Design review of a minibinder against an HTH asnC-type domain-containing protein

The starting design was an 81-residue helical minibinder that met its target, an HTH asnC-type domain-containing protein, with its third and fourth helices and the loop between them. The poses and binding effects described here were all computed, and none was measured.

Target sequence: MRDLDAKDREILEILSKEARIALKALAARIGLSRSATSERVINLERNGVIRGYRADIGEIDANVIRAILLVCLKRTPAMGLLDLLAQNSQVRRVSSVSGQLDLVIEIESRTIDDLNRVRDAVASHDYVEDITTAVVLRRDIDRQSS

Starting binder sequence: GILDEMLDRAFEALGLDDPELREVLRKKAAEIAAKPELSDDDKLHEFAKAMEKELIKFGKYDPKKSLAPMAKIQQIMQELQ

This is the structural model for those sequences.
């Protein structure tokens, strides 16, 4: 964020919505030459401001089940638990939160058994004091498909 | 209707045999189905919430022990949409 000028911020805003925009069109929209625009995009990628690109894929399999695990820990940080969760592709996001909870874990799979195994693994971890499950019935607002 | 189908499928999927629970939910389904302002998707959502509440109350579901009952109900919702 620091050391970004107005043109860099325009590039980031446009690419966040139109990652496949042609370089010519991007340059025209920000009022720079194609070479200057390309150099800026390359620098944003090289310095890690742009971490990568991915498709925002809609629901291609209607049978995906999503759940949220609400976790209280006996002590923090639980880095062993986070390492275990990071290795599991069914874990989409883990947030350390303020309030009465410690972790909010978002999981998804096509099979109920696999999700329940993730829940059981978390519940049995030595650092976990309590776990509650909330199944996602539908996603009423879903921006940035994270 | 669509909520009666949801109830039947949920009882089958969860292996439930509890006439009192079924009747309570049948009445809830009728109440929700009668609301003309709700879309079918909204009715399915509202009934899923009612089912969860009654399943917990009747001791058929504990969100601290398993996610499976509500995951099965969510799958039924998706199939009926």
């Amino acid at each position: 964020m620091r050391d970004l000028d107005a043109k860099d911020r325009e590039i980031l805003e446009i690419l966040s919505k139109e990652a496949r925009i042609a370089l010519k069109a991007l340059a025209a929209r920000i009022g720079l030459s194609r070479s200057a625009t390309s150099e800026r995009v390359i620098n944003l990628e090289r310095n890690g401001v742009i971490r990568g690109y991915r498709a925002d894929i809609g629901e291609i399999d209607a049978n995906v089940i999503r759940a949220i695990l609400l976790v209280c820990l006996k002590r923090t940080p639980a880095m062993g638990l986070l390492d275990l969760l990071a290795q599991n592709s069914q874990v989409r996001r883990v947030s350390s939160v303020s309030g009465q909870l410690d972790l909010v874990i978002e999981i998804e799979s096509r099979t109920i058994d696999d999700l329940n195994r993730v829940r059981d693994a978390v519940a049995s971890h030595d650092y976990v004091e309590d776990i509650t499950t909330a199944v996602v019935l539908r996603r009423d607002i879903d921006r940035q498909s994270s | 209707g669509i909520l009666d189908e949801m109830l039947d499928r949920a009882f089958e999927a969860l292996g439930l045999d509890d006439p009192e629970l079924r009747e309570v939910l049948r009445k809830k389904a009728a109440e929700i189905a009668a609301k003309p302002e709700l879309s079918d998707d909204d009715k399915l959502h509202e009934f899923a919430k009612a089912m969860e509440k009654e399943l917990i109350k009747f001791g058929k579901y504990d969100p601290k022990k398993s996610l499976a009952p509500m995951a099965k109900i969510q799958q039924i919702m998706q199939e009926l949409q």

Helix 3 of the binder lay against target L137 and R138. The loop ran beside the target strand carrying D130, T132 and T133, and also reached N116 and R119 on a target helix. Helix 4 covered a largely nonpolar surface formed by target I65, I112, L115, V135 and L137. Each trial made substitutions in the best design so far, called the template, and was compared with it.

Trial 1 made P63->I in the binder's loop, where the proline rested on target T132 and hydrogen-bonded through its backbone to T133. According to the prediction, the variant bound about as well as the template, and it was not kept. Isoleucine made the same contacts, which suggested that the backbone pairing mattered more than the proline ring.

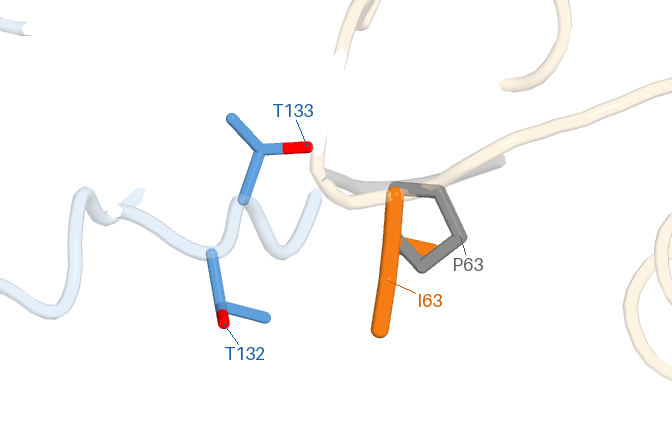
P63->I beside target T132 and T133, with the old side chain gray, the new one orange and target residues blue. Each close-up shows one of several predicted models, with close polar atoms joined by dashes; the text counts only contacts that most of the models share.

Trial 2 made A71->D in helix 4, where the alanine sat against target I112. Predicted binding trailed far behind that of the template, and no reliable pose emerged. A carboxylate pressed against a nonpolar surface would probably lose its water without gaining a partner.

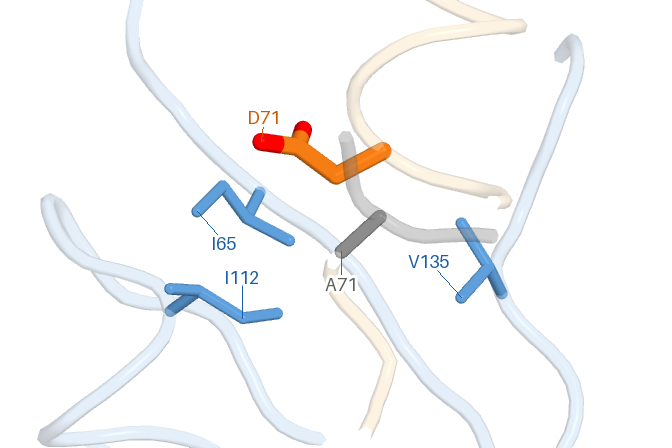
A71->D with target I65, I112 and V135.

Trial 3 combined K65->E, S66->E and M77->R. The backbone of binder K65 hydrogen-bonded to target R119, S66 hydrogen-bonded to target N116, and M77 lay on target L137. With these substitutions predicted affinity rose sharply, and the variant became the template. E65 kept the backbone bond, E66 only grazed target R119 and T133, and R77 bonded to the target's L137 backbone, despite lying near the like-charged R138. Binder D41 traded a backbone bond to target R138 for a salt bridge, L67 gained contact with target R119, and Q74 reached target I65, while backbone bonds at P63 and L67 were lost. A more acidic loop may have suited R119, but no single substitution could be credited.

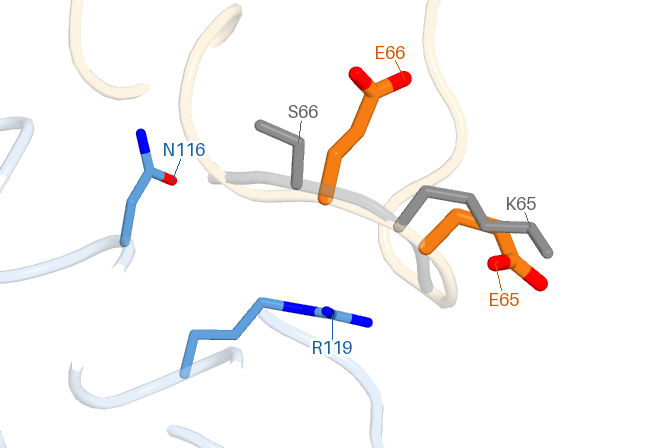
S66->E and K65->E with target N116 and R119.

Trial 4 made H45->F, E66->D and R77->M. Binder H45 lay against target L137 and R138, E66 was at the fringe of the site, and R77 bonded to the target backbone. What the set produced in the model was weaker binding. F45 kept the histidine's contacts and D66 bonded to target N116, but M77 made only nonpolar contact with L137, and D41 lost its salt bridge. Those lost polar interactions may have outweighed the gains.

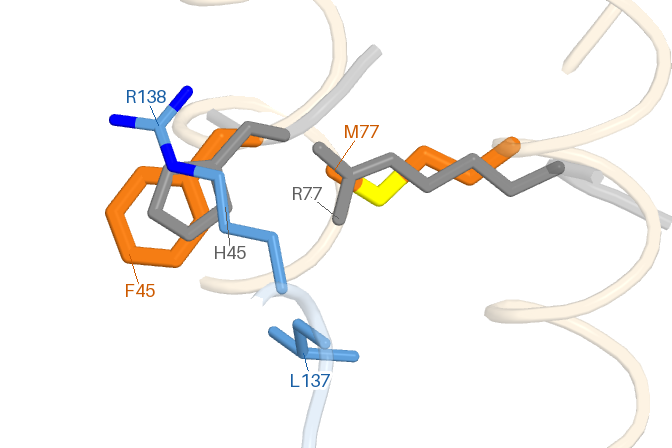
H45->F and R77->M with target L137 and R138.

Trial 5 made M70->I in helix 4, where the methionine covered target V135. Predicted affinity stood below that of the template. Isoleucine still touched V135, so the contacts did not explain the loss. Its branched side chain may have fitted less closely than a flexible methionine.

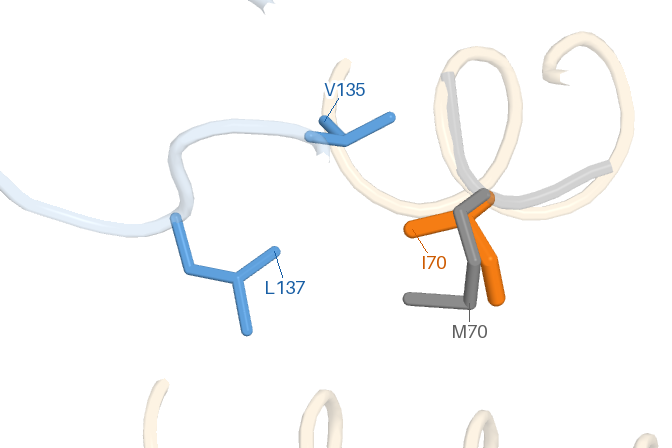
M70->I with target V135 and L137.

Trial 6 made E66->L, replacing a loop glutamate that only brushed target R119 and T133. The substitution was predicted to weaken binding greatly. Leucine stayed just as peripheral, and neighboring L67 lost its contact with R119. The acid may have helped hold the loop near that arginine without a close bond of its own.

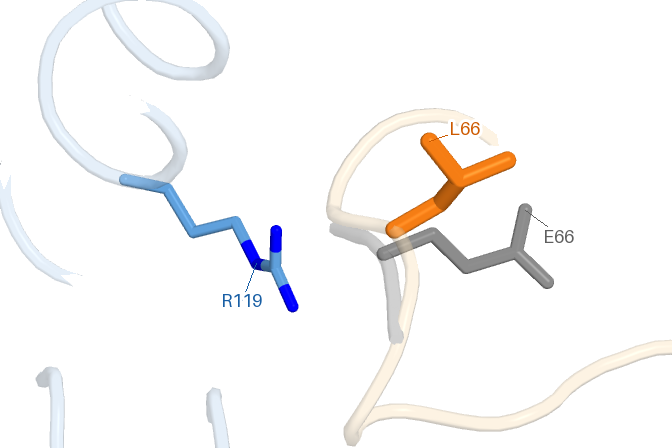
E66->L beside target R119.

Trial 7 made K49->E, Y61->T and K72->R. Binder K49 and Y61 had marginal contact with target L137 and T133, respectively, and K72 leaned on target I112. According to the prediction, the variant bound far worse than the template, with no dependable placement on the target. The old contacts offered little explanation, and the substitutions could not be separated.

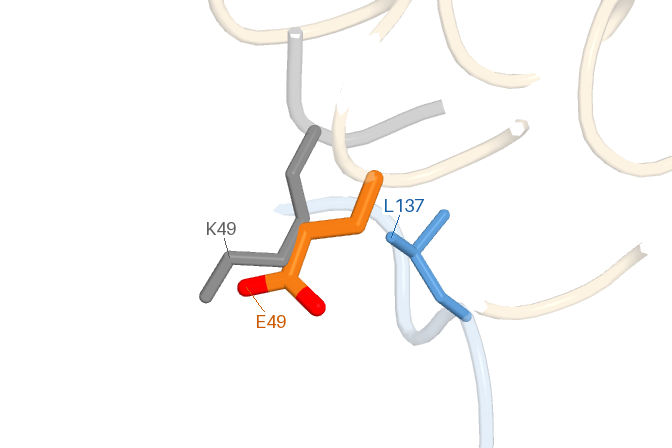
K49->E beside target L137.

Trial 8 made E65->R, L67->I and R77->W. Binder E65 bonded through its backbone to target R119, L67 nestled among target L115, N116, R119 and T133, and R77 bonded to the target's L137 backbone. Computed binding fell short of the template's. R65 lost the backbone bond, and I67 gave up R119 while reaching target A67. W77 lay across target L137 and R138, and both it and binder Q74 lacked the earlier bonds to the L137 backbone. A looser hold on R119 and L137 was a plausible cause.

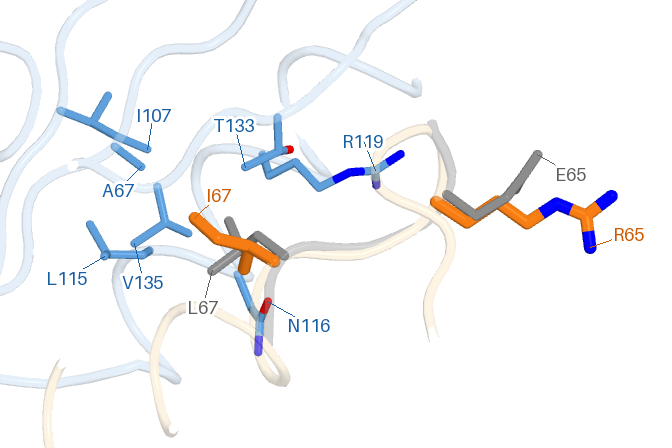
L67->I and E65->R with nearby target residues, including A67, L115, N116, R119 and T133.

Trial 9 made K64->Q, A71->D and Q74->E. Binder K64 formed a salt bridge with target D130 and a backbone bond to R119, and A71 touched target I112. Q74 lay over target I65, V135 and L137, bonding to the L137 backbone. Predicted affinity fell steeply, and the pose became uncertain. A71->D alone had done as much to the starting design, so it could have sufficed here, leaving the cost of the other substitutions unknown.

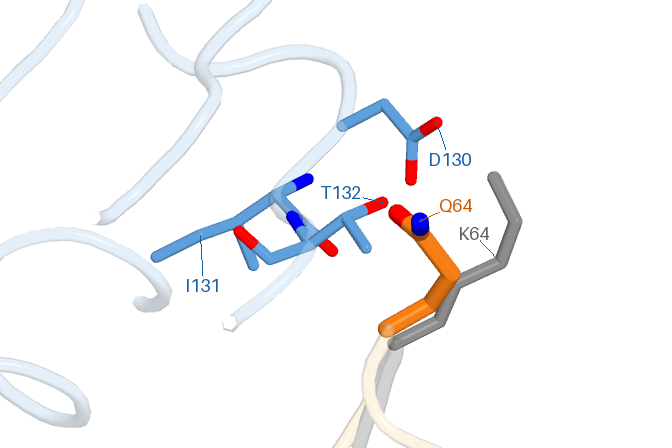
K64->Q with target D130, I131 and T132, the variant laid onto the earlier design's pose.

Trial 10 made K72->F, Q74->I and R77->W in helix 4. Binder K72 touched target I112, while Q74 and R77 both bonded to the target's L137 backbone. The modelled result was essentially unaltered binding, so the template stayed. F72 still met I112, I74 touched target I65 and L137, and W77 covered L137 and R138. Added nonpolar contact may have offset the lost hydrogen bonds.

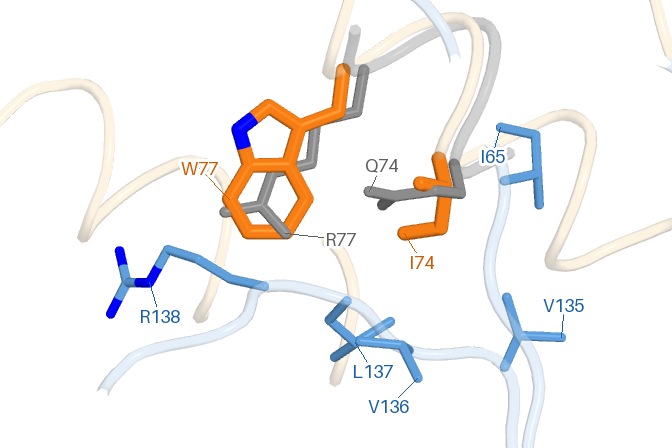
Q74->I and R77->W with target I65, V135, V136, L137 and R138.

Trial 11 made H45->Q, E66->Y and Q74->L. Binder H45 rested on target L137 and R138, E66 skirted target R119, and Q74 spanned target I65, V135 and L137. Predicted affinity stood far below the template's, and the complex could not be modelled with confidence. Losing the acid at 66 was a reasonable suspect after trial 6, though the other substitutions could have contributed.

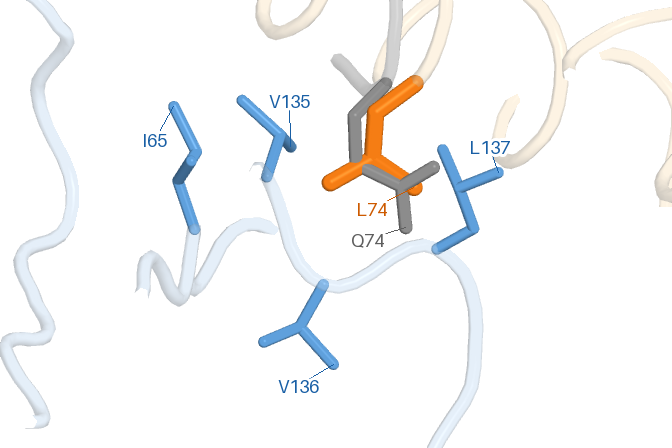
Q74->L with target I65, V135, V136 and L137.

Trial 12 made P63->Q, L67->D and Q78->L. Binder P63 paired with the target strand at T133, L67 sat against target L115 and its neighbors, and Q78 touched target N63 and bonded to the V64 backbone. The set was predicted to weaken binding severely and gave no trustworthy pose. Placing a charge in the leucine's snug site seemed the likeliest cause, although it was not tested alone.

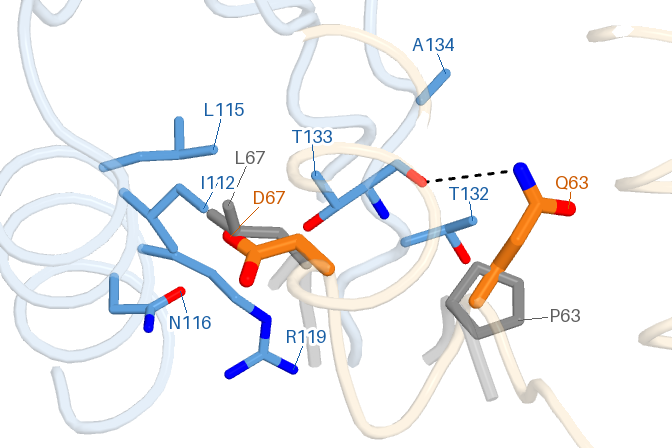
L67->D and P63->Q with nearby target residues, including L115, N116, R119, T132 and T133.

Trial 13 made E65->L, at the loop residue whose backbone bonded to target R119. According to the prediction, the variant bound much worse than the template. The bond disappeared, and leucine scarcely reached the arginine. Lysine and glutamate had supported this bond while arginine and leucine had not, so the side chain probably influenced the loop's position in a way that charge alone did not explain.

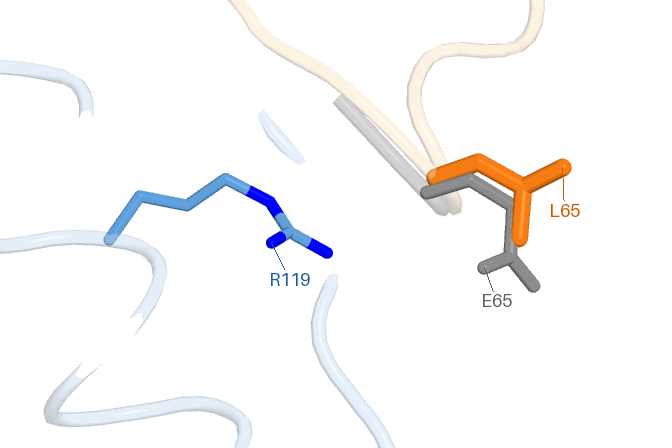
E65->L beside target R119.

Trial 14 made H45->Y, K72->V and Q78->L. Binder H45 contacted target L137 and R138, K72 contacted target I112, and Q78 met target N63 and the V64 backbone. Predicted binding resembled that of the template, which was retained. Y45 and V72 kept the old contacts, L78 lost the hydrogen bond and made only glancing contact, and binder Q74 gained a bond to the target's V136 backbone. These positions appeared tolerant, although gains and losses may have cancelled.

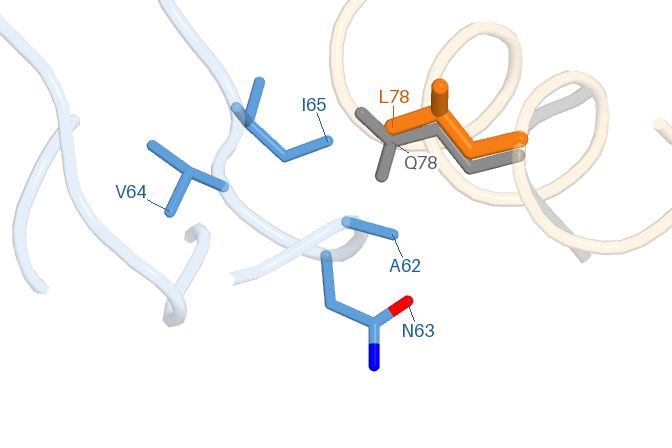
Q78->L with target A62, N63, V64 and I65.

Trial 15 made E66->K, L67->M and Q74->M. Binder E66 lay near target R119, L67 contacted target L115, N116, R119 and T133, and Q74 lay on target I65, V135 and L137 with a bond to the L137 backbone. Computed affinity dropped markedly. K66 formed a salt bridge with target D120 and M67 remained well surrounded, but M74 kept only nonpolar contact with L137. A positive charge near R119 and the reduced reach at 74 may have cost more than the new bridge returned.

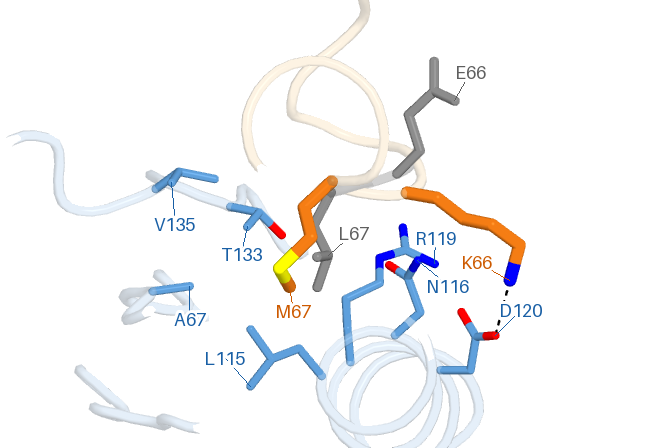
L67->M and E66->K with nearby target residues, including L115, N116, R119, D120 and T133.

Trial 16 made H45->V in helix 3, where the histidine lay against target L137 and R138. What it produced was tighter predicted binding, and the variant became the template. Valine kept both contacts, binder Q74 gained a bond to the target's V136 backbone, and binder R77 no longer crowded R138. The smaller nonpolar side chain may have let the neighboring residues settle more favorably.

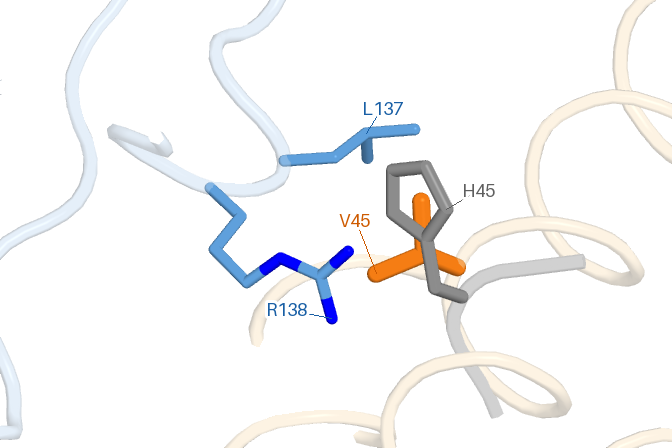
H45->V with target L137 and R138.

Trial 17 made M70->E, at the binder methionine covering target V135. Predicted affinity stood far below that of the template. Glutamate still reached V135, and binder K49 gained contact with target L137, but a charge against the valine was probably costly. Together with trial 5, this suggested that both shape and nonpolar character counted here.

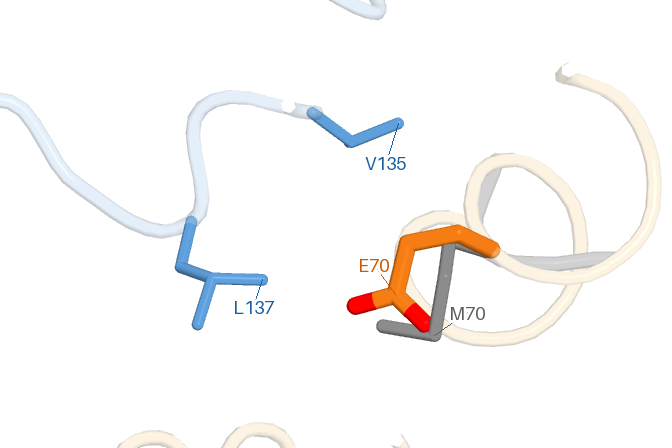
M70->E with target V135 and L137.

Trial 18 made D41->N in helix 3, where the aspartate formed a salt bridge with target R138. The substitution was predicted to leave binding about unchanged and was not carried forward. Asparagine made only faint contact with the arginine. The bridge may have been dispensable because binder D42 also paired with R138.

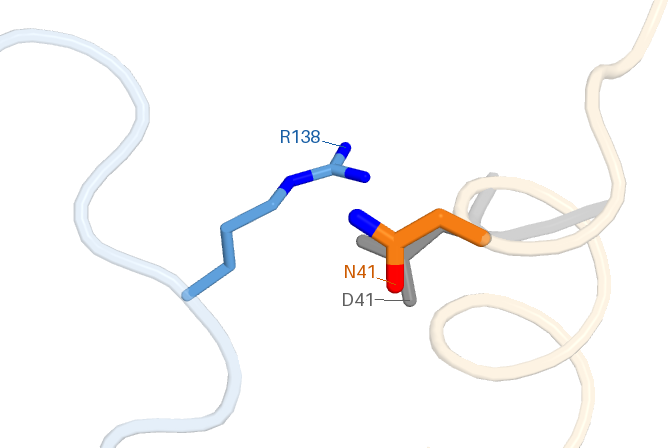
D41->N beside target R138.

Trial 19 made E66->D, shortening the loop acid that grazed target R119 and T133. According to the prediction, the variant bound much like the template, which stayed in place. D66 lightly touched target N116 and R119, and binder L67 regained its backbone bond to N116. Charge seemed to matter more than length here, which also pointed to the other substitutions as the source of the loss in trial 4.

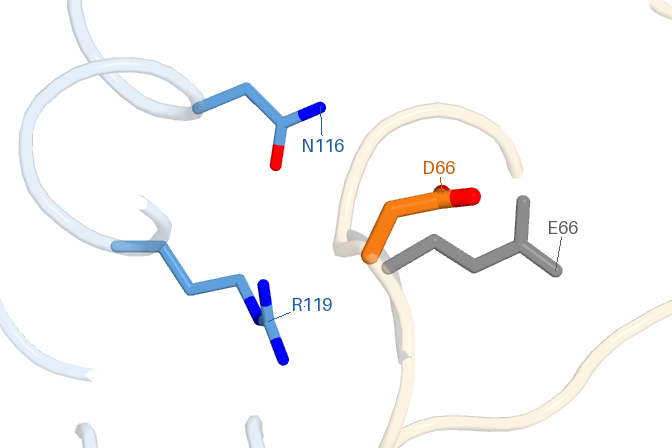
E66->D with target N116 and R119.

The best design was that of trial 16, carrying H45->V, K65->E, S66->E and M77->R. It had a confidently modelled interface and was predicted to bind far better than the starting design.

Final binder sequence: GILDEMLDRAFEALGLDDPELREVLRKKAAEIAAKPELSDDDKLVEFAKAMEKELIKFGKYDPKEELAPMAKIQQIRQELQ

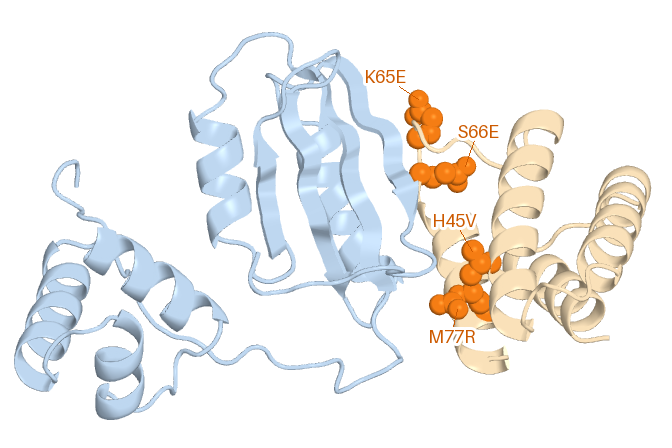
The whole final complex, with the target pale blue, the binder pale orange and the side chains that differ from the start as orange spheres.

The predictions favored a nonpolar center on helix 4, with binder L67 against target L115, M70 over target V135 and A71 against target I112. Acids at 70 and 71 were strongly disfavored, as was a variant with one at 67, and even isoleucine at 70 fell short. In the loop they favored backbone pairing between binder position 63 and target T133, glutamate at 65 and either acid at 66, near target R119. Leucine at 65 or 66 was a substitution to avoid, however little contact the position seemed to make. The salt bridge from binder K64 to target D130 persisted but was never tested alone.

Around target L137 and R138, the predictions favored a small nonpolar valine at binder position 45, with the acid at 41 optional while D42 remained. Binder Q74, R77 and Q78 hydrogen-bonded to the target backbone in the best design, although some combinations of nonpolar replacements there and at 72 were tolerated. Overall, the models favored keeping charge off the target's nonpolar surface and keeping the binder's loop acidic beside R119.